The target is the DUF5655 domain-containing protein from Marinifilaceae.

Target sequence: MPWTCPNCKRILPGPNQYHSCYITDKETHIKKMGDHVIDTFTLLEEYVNTFENIEILYLKTCIQFKIGANFLSVYPKKDRLVLEYQLHQEEDVFPVIFCKRISKNRVLHRLVIAEPDDFDEQIKDWIKAAYWTVRKK

Starting minibinder sequence: QSMAEVFMRLLESLKENMAQAPEEEEDDIIWSVLQNFSEFHEEDDDEELFDKRQSILIDSFQIFKALKQ

The two are predicted to dock like this:
Amino acid sequence: MPWTCPNCKRILPGPNQYHSCYITDKETHIKKMGDHVIDTFTLLEEYVNTFENIEILYLKTCIQFKIGANFLSVYPKKDRLVLEYQLHQEEDVFPVIFCKRISKNRVLHRLVIAEPDDFDEQIKDWIKAAYWTVRKK
Amino acid sequence: QSMAEVFMRLLESLKENMAQAPEEEEDDIIWSVLQNFSEFHEEDDDEELFDKRQSILIDSFQIFKALKQ
């Protein structure tokens, strides 16, 4: 049952869920990225914004993309973007650097991209699969 | 705020939220609590240590869920 934090107004999937109330903005994250990383994030953001009903939440160290629930977390660094997402099944192939099952039906995946050419059709397909993994309909 | 305190409060949130949740919401709760852990990570913290702690937290969630059964 969704719960709205009375302090920060974040919507979380359960009551009184422990979290940080620190919310920031896109510009704060952009400032710590190098130019190639900014270009890469711009391509990623443009692609994800073609999905229906997307919300973006800018947290202290990550940017969350949500369809009600979070389906993609992006951790921007000066020289790279770290992507984390969940799928129903393990897809542990290059460039994925980490997989771990978190529940019966969900597997965490992590990969790193650094420049526009890294953001290819395979990664787009995985992000879209993550969106449908989380979307209720 | 120590990481041990963060860990315990996240596990308490998992326990309390899972107790009320229908089965179809459990995955979203688990994922949300796991992602909240990332919010207590400082930008200049050791990334290798962060990854280890995240993995331990995931393992703790699996143990909790197994014991709930």
């Amino acid at each position: 049952m969704p719960w709205t934090c009375p302090n920060c107004k974040r919507i979380l999937p359960g009551p009184n869920q422990y979290h940080s109330c620190y919310i920031t903005d896109k510009e704060t994250h952009i400032k710590k990225m190098g130019d190639h990383v900014i270009d890469t994030f711009t391509l990623l953001e443009e692609y994800v914004n073609t999905f229906e009903n997307i919300e973006i939440l800018y947290l202290k160290t990550c940017i969350q993309f949500k369809i009600g629930a979070n389906f993609l977390s992006v951790y921007p660094k000066k020289d790279r973007l770290v992507l984390e997402y969940q799928l129903h099944q393990e897809e542990d192939v290059f460039p994925v650097i980490f997989c771990k099952r978190i529940s019966k039906n969900r597997v965490l995946h992590r990969l790193v991209i650094a420049e526009p050419d890294d953001f290819d059709e395979q990664i787009k397909d995985w992000i879209k699969a993550a969106y449908w993994t989380v979307r209720k309909k | 705020q120590s990481m041990a305190e963060v860990f315990m409060r996240l596990l308490e949130s998992l326990k309390e939220n899972m107790a009320q949740a229908p089965e179809e919401e459990e995955d979203d709760i688990i994922w949300s609590v796991l992602q909240n852990f990332s919010e207590f990570h400082e930008e200049d913290d050791d990334e290798e240590l962060f990854d280890k702690r995240q993995s331990i937290l995931i393992d703790s969630f699996q143990i909790f869920k197994a014991l709930k059964q």

All structures and effects described here are computed predictions, and no binding has been measured.

## Variant 1: D44I

Binder Asp44 lies in a loop and makes no lasting contact with the target. Mutation to isoleucine is predicted to weaken binding. Ile44 also stays off the target, while binder Leu10 and Ser13 lose their contacts with target Tyr18. No local interaction explains the result.

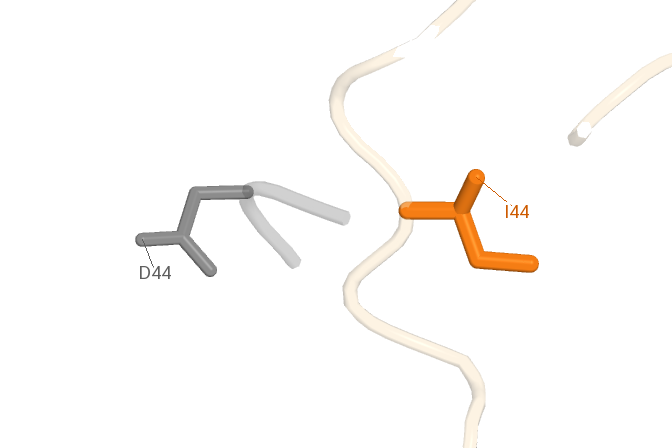
D44I, with the old binder overlaid on the new pose, the old side chain gray and the new one orange; target residues, blue in other close-ups, are too distant to appear. Only one of the repeated predictions is pictured each time, with dashes for its possible hydrogen bonds; some don't hold up in repeat predictions, and the text doesn't count them.

## Variant 2: N17Q

Asn17, in the binder's first helix, rests against target Gly14 and hydrogen-bonds to target Gln17 and the Pro15 backbone. With glutamine here, computed binding goes down sharply. The longer side chain still bonds to target Gln17, but its backbone partner changes from Pro15 to Gly14. The extra methylene probably carries the amide past its best position on this target loop.

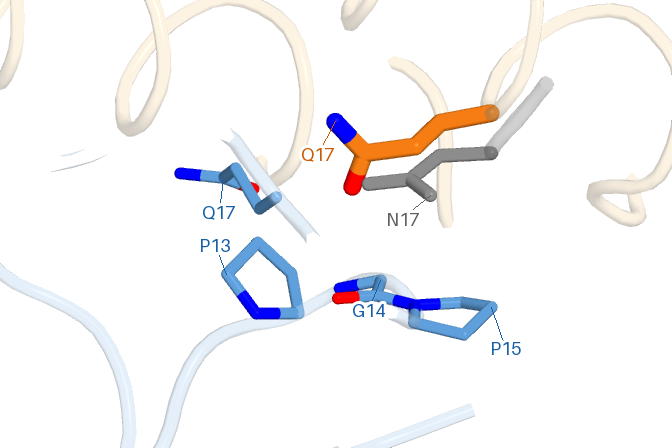
N17Q beside target Pro13, Gly14, Pro15 and Gln17.

## Variant 3: S32L

Ser32, in the binder's second helix, touches target Pro13 and hydrogen-bonds to target Gln17. The leucine variant is predicted to bind worse. Leu32 touches both residues but cannot form the hydrogen bond, and binder Asn17 loses its hold on target Gly14 and Pro15. Nonpolar contact seems a poor substitute for the hydroxyl.

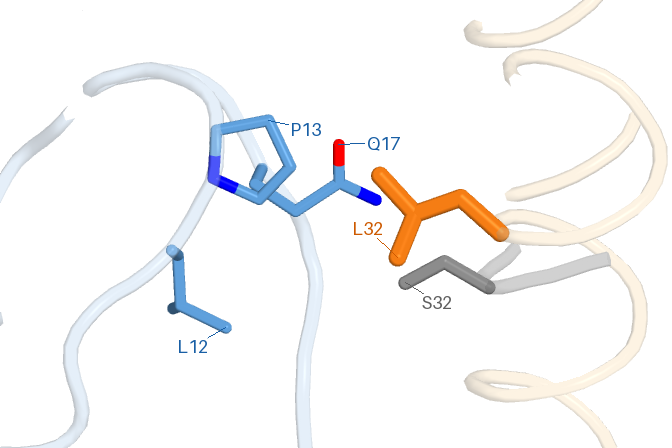
S32L with target Leu12, Pro13 and Gln17.

## Variant 4: S32I

Isoleucine, a β-branched residue, replaces the same serine next to target Pro13 and Gln17. This mutation is predicted to weaken binding. Ile32 retains only the Pro13 contact, and target Gln17 loses its hydrogen bonds to binder positions 32 and 17, which likely accounts for the decline.

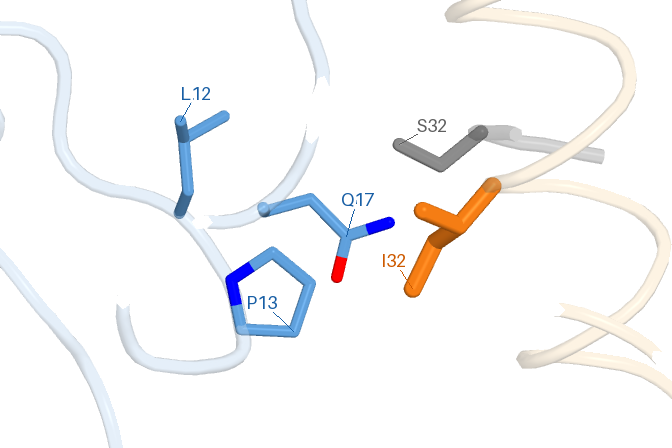
S32I with target Leu12, Pro13 and Gln17.

## Variant 5: S32W

Tryptophan puts a large aromatic ring where binder Ser32 meets target Pro13 and Gln17. Computed binding goes down. Trp32 spreads across target Leu12, Pro13, Gln17, Tyr18 and His19, but the hydrogen bond to Gln17 disappears, and binder Ser13 and Asn17 lose contacts. The broader footprint apparently does not compensate for disturbing this polar network.

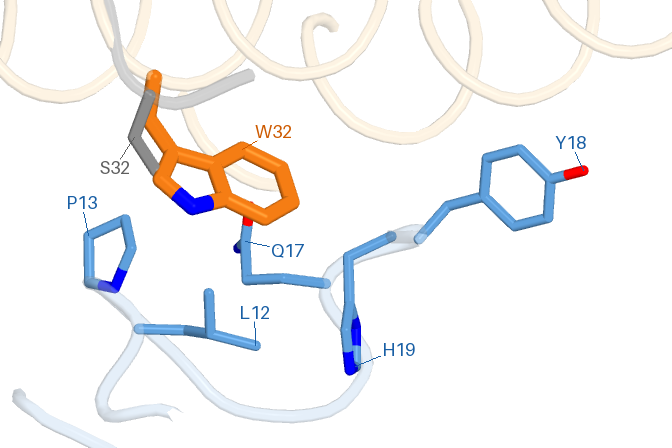
S32W among target Leu12, Pro13, Gln17, Tyr18 and His19.

## Variant 6: I29M

Binder Ile29, in the second helix, lies against target Pro13. With methionine, the design is predicted to bind worse. Met29 still touches Pro13, though binder Glu39 loses its links to target Arg10 and Ser20. A more flexible side chain may seat the helix less firmly, but the local contacts offer no clear explanation.

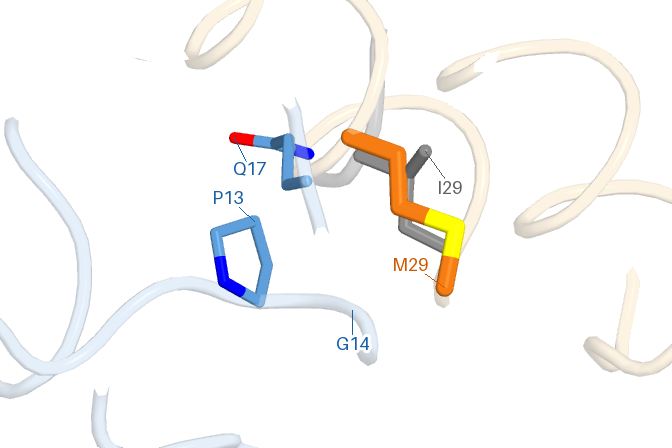
I29M near target Pro13, Gly14 and Gln17.

## Variant 7: R9K

Binder Arg9, in the first helix, leans on target Tyr18. Lysine leaves computed binding essentially unchanged. Lys9 makes the same contact, suggesting that either long, positively charged side chain can cover the ring. The starting design remains the current lead.

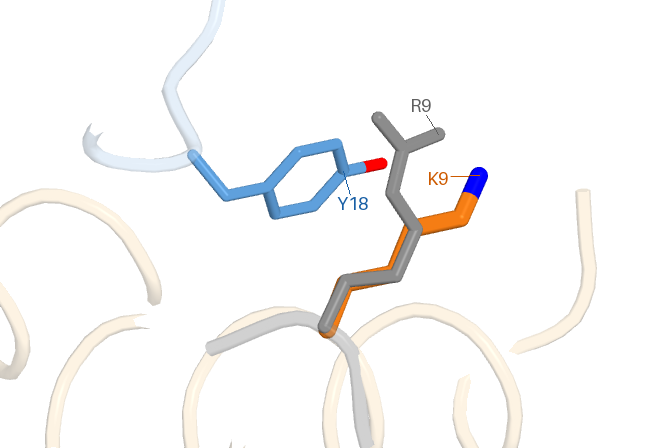
R9K next to target Tyr18.

## Variant 8: Q54Y

Gln54, in the binder's third helix, hydrogen-bonds to Arg110 on a target strand. Mutation to tyrosine is predicted to strengthen binding, and this variant becomes the current lead.

Tyr54 gives up the Arg110 bond, forms one with target Glu84, and settles against target Glu84, Phe98 and Leu108. Binder Trp31 also gains contact with Glu84. Tyrosine plausibly suits this mixed surface because its ring covers hydrophobic side chains while its hydroxyl can pair with the carboxylate.

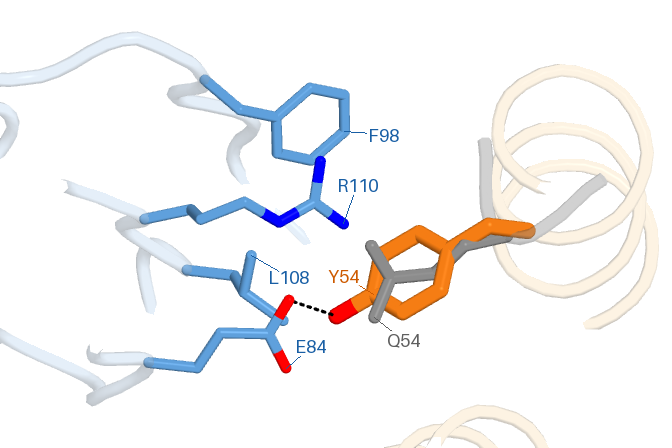
Q54Y with target Glu84, Phe98, Leu108 and Arg110.

## Variant 9: N17Q

In the current lead, which carries Q54Y, binder Asn17 still engages target Gly14, Pro15 and Gln17. Glutamine is predicted to weaken binding in this setting too. It touches target Gly14 and Gln17 but hydrogen-bonds to neither, and the bond to the Pro15 backbone is gone, again pointing to a mismatch in length.

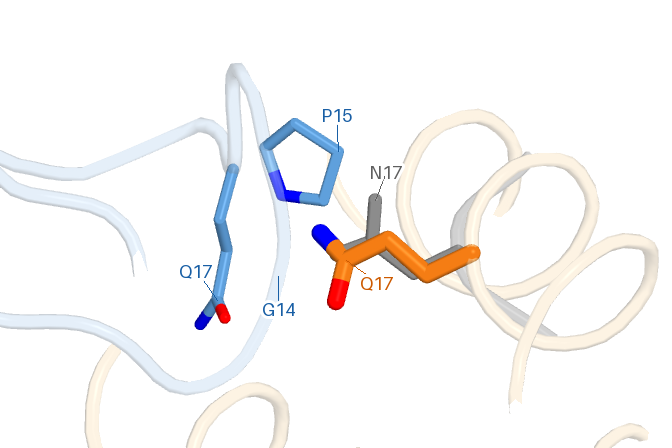
N17Q beside target Gly14, Pro15 and Gln17.

## Variant 10: D51E

Binder Asp51, in the third helix, forms a salt bridge with target Arg110. The glutamate variant is predicted to bind about as well as the current lead and is not carried forward. Glu51 preserves the bridge, so the pairing appears to tolerate either side-chain length.

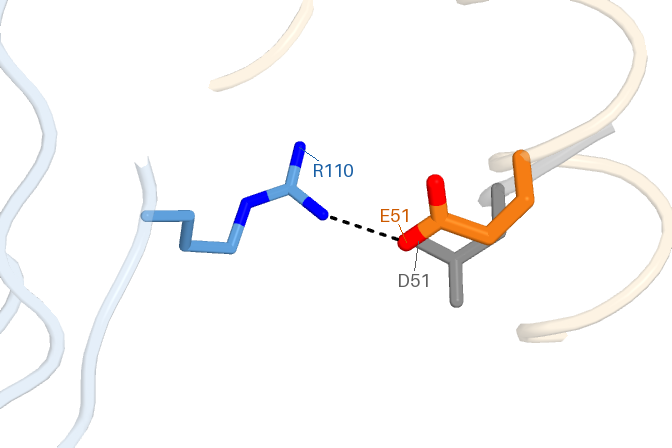
D51E next to target Arg110.

## Variant 11: Q1T

Gln1, at the binder's N-terminus, hydrogen-bonds to target Tyr18. Computed binding holds roughly steady with threonine, and the mutation is not kept. Thr1 only grazes Tyr18, which suggests that the terminal hydrogen bond contributes little.

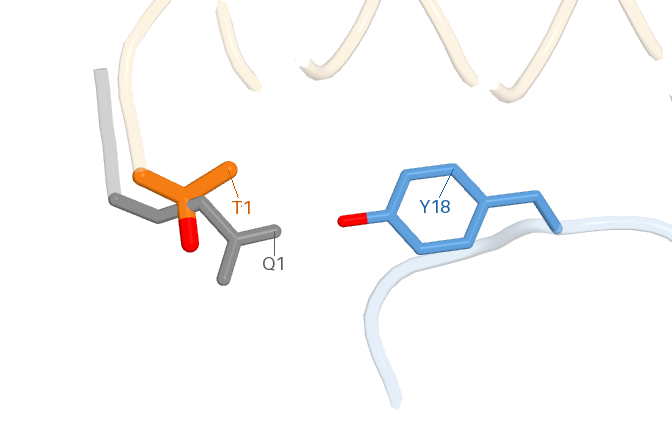
Q1T near target Tyr18.

## Variant 12: E39D

Binder Glu39, near the end of the second helix, forms a salt bridge with target Arg10 and touches target Leu59. It also hydrogen-bonds to the target's Lys60 backbone and, through its own backbone, to Thr61. With aspartate, computed binding goes up, so E39D joins Q54Y in the current lead.

Asp39 loses the salt bridge but lies against Leu59 and Lys60, bonding to the backbone of target Lys60, Thr61 and Cys62 and to the Thr61 side chain. Binder Asn36 picks up a hydrogen bond to Arg10, and the backbone of binder Ser38 gains one to Thr61. The shorter side chain probably holds its carboxylate where the loop's donors can converge on it.

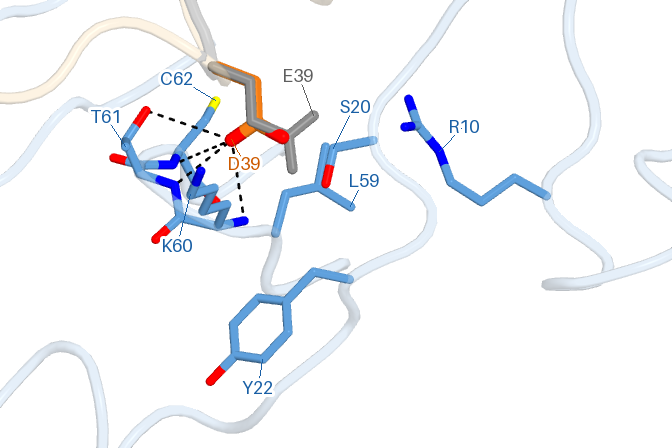
E39D with target Arg10, Ser20, Tyr22, Leu59, Lys60, Thr61 and Cys62.

## Variant 13: S32N

Asparagine brings a polar amide to the site where binder Ser32 touches target Pro13 and bonds to target Gln17. The variant is predicted to bind worse than the current lead. Asn32 keeps only the Pro13 contact. Polarity alone thus seems insufficient, and the bond likely depends on serine's small size and hydroxyl placement.

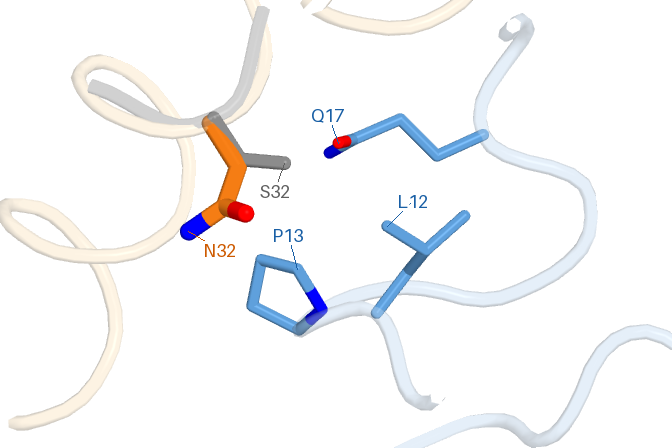
S32N with target Leu12, Pro13 and Gln17.

## Variant 14: F50L

Binder Phe50, in the third helix, has no persistent contact with the target. Mutation to leucine is predicted to weaken binding greatly. Leu50 has none either, yet contacts shift elsewhere: binder Val6, Trp31 and Asn36 part from target Tyr18, Glu84 and Arg10, respectively. Direct contacts cannot explain the effect, although the aromatic ring may help organize the binder's helices.

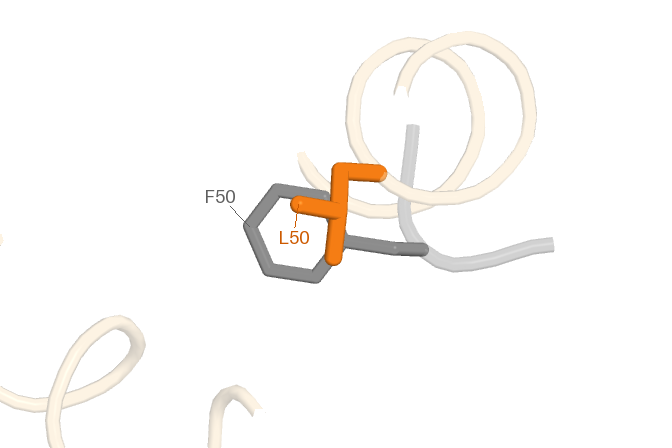
F50L, with no target residue near enough to be shown.

## Variant 15: R9K

Binder Arg9 still rests on target Tyr18 in the current lead, now carrying Q54Y and E39D. Lysine is predicted to have little effect on binding. It keeps the Tyr18 contact and leaves the other interactions as they are, so the two residues appear interchangeable. Arg9 is retained.

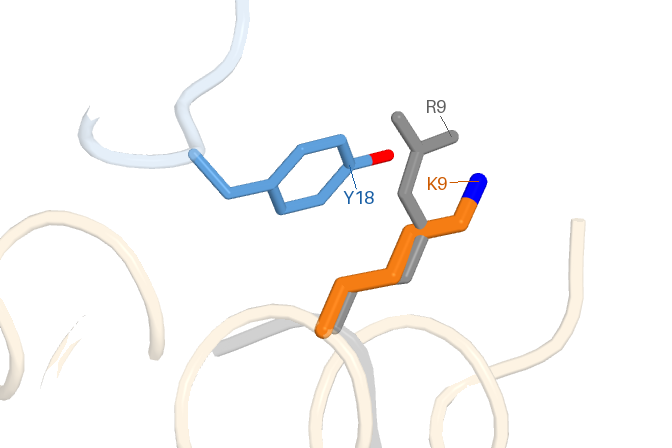
R9K next to target Tyr18.

## Variant 16: N17Q

Glutamine replaces binder Asn17, the partner of target Gly14, Pro15 and Gln17, in the same current lead. Computed binding goes down. The new side chain touches Gly14 and bonds to target Gln17, but misses the Pro15 backbone. That loss is common to every N17Q variant, making it a likely cause.

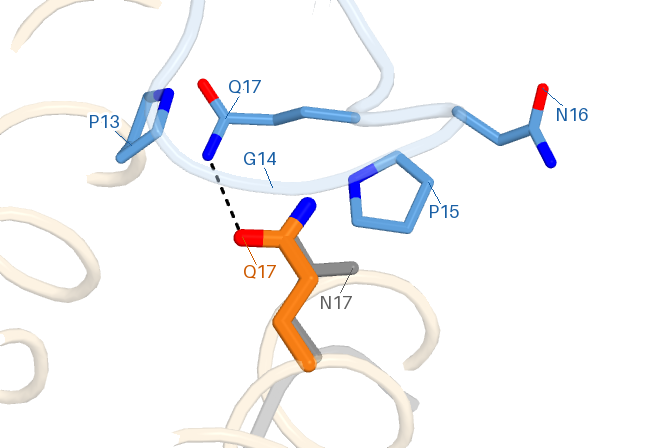
N17Q beside target Pro13, Gly14, Pro15, Asn16 and Gln17.

## Final design

The best design overall carries Q54Y and E39D. It is predicted to bind far better than the starting design, and its interface is modelled with confidence.

Final sequence: QSMAEVFMRLLESLKENMAQAPEEEEDDIIWSVLQNFSDFHEEDDDEELFDKRYSILIDSFQIFKALKQ

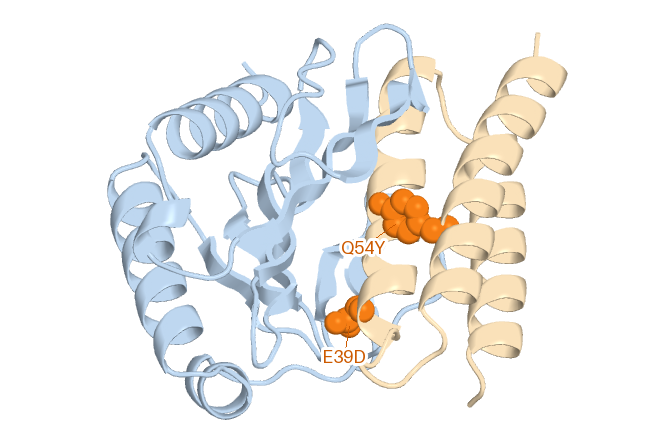
The final complex, with the target pale blue, the binder pale orange, and the Q54Y and E39D side chains as orange spheres.

## What the predictions favor

Along the target's loops, the predictions favor short, precisely placed polar side chains on the binder: Asn17 for the Pro15 backbone, Ser32 for Gln17, and Asp39 for the stretch from Lys60 to Cys62. On the target's strands, they favor an aromatic residue that can also hydrogen-bond, with binder Tyr54 covering Phe98 and Leu108 while bonding to Glu84. Binder Trp31, Gln35, Asn36 and Phe40 also make extensive modelled contacts, although no variant tests them.

Computed binding tolerates Q1T, R9K and D51E. The predictions argue against lengthening binder residue 17 or 39, enlarging Ser32, or exchanging Ile29 for methionine. They also favor keeping binder Asp44 and especially Phe50, even though neither holds a steady contact with the target.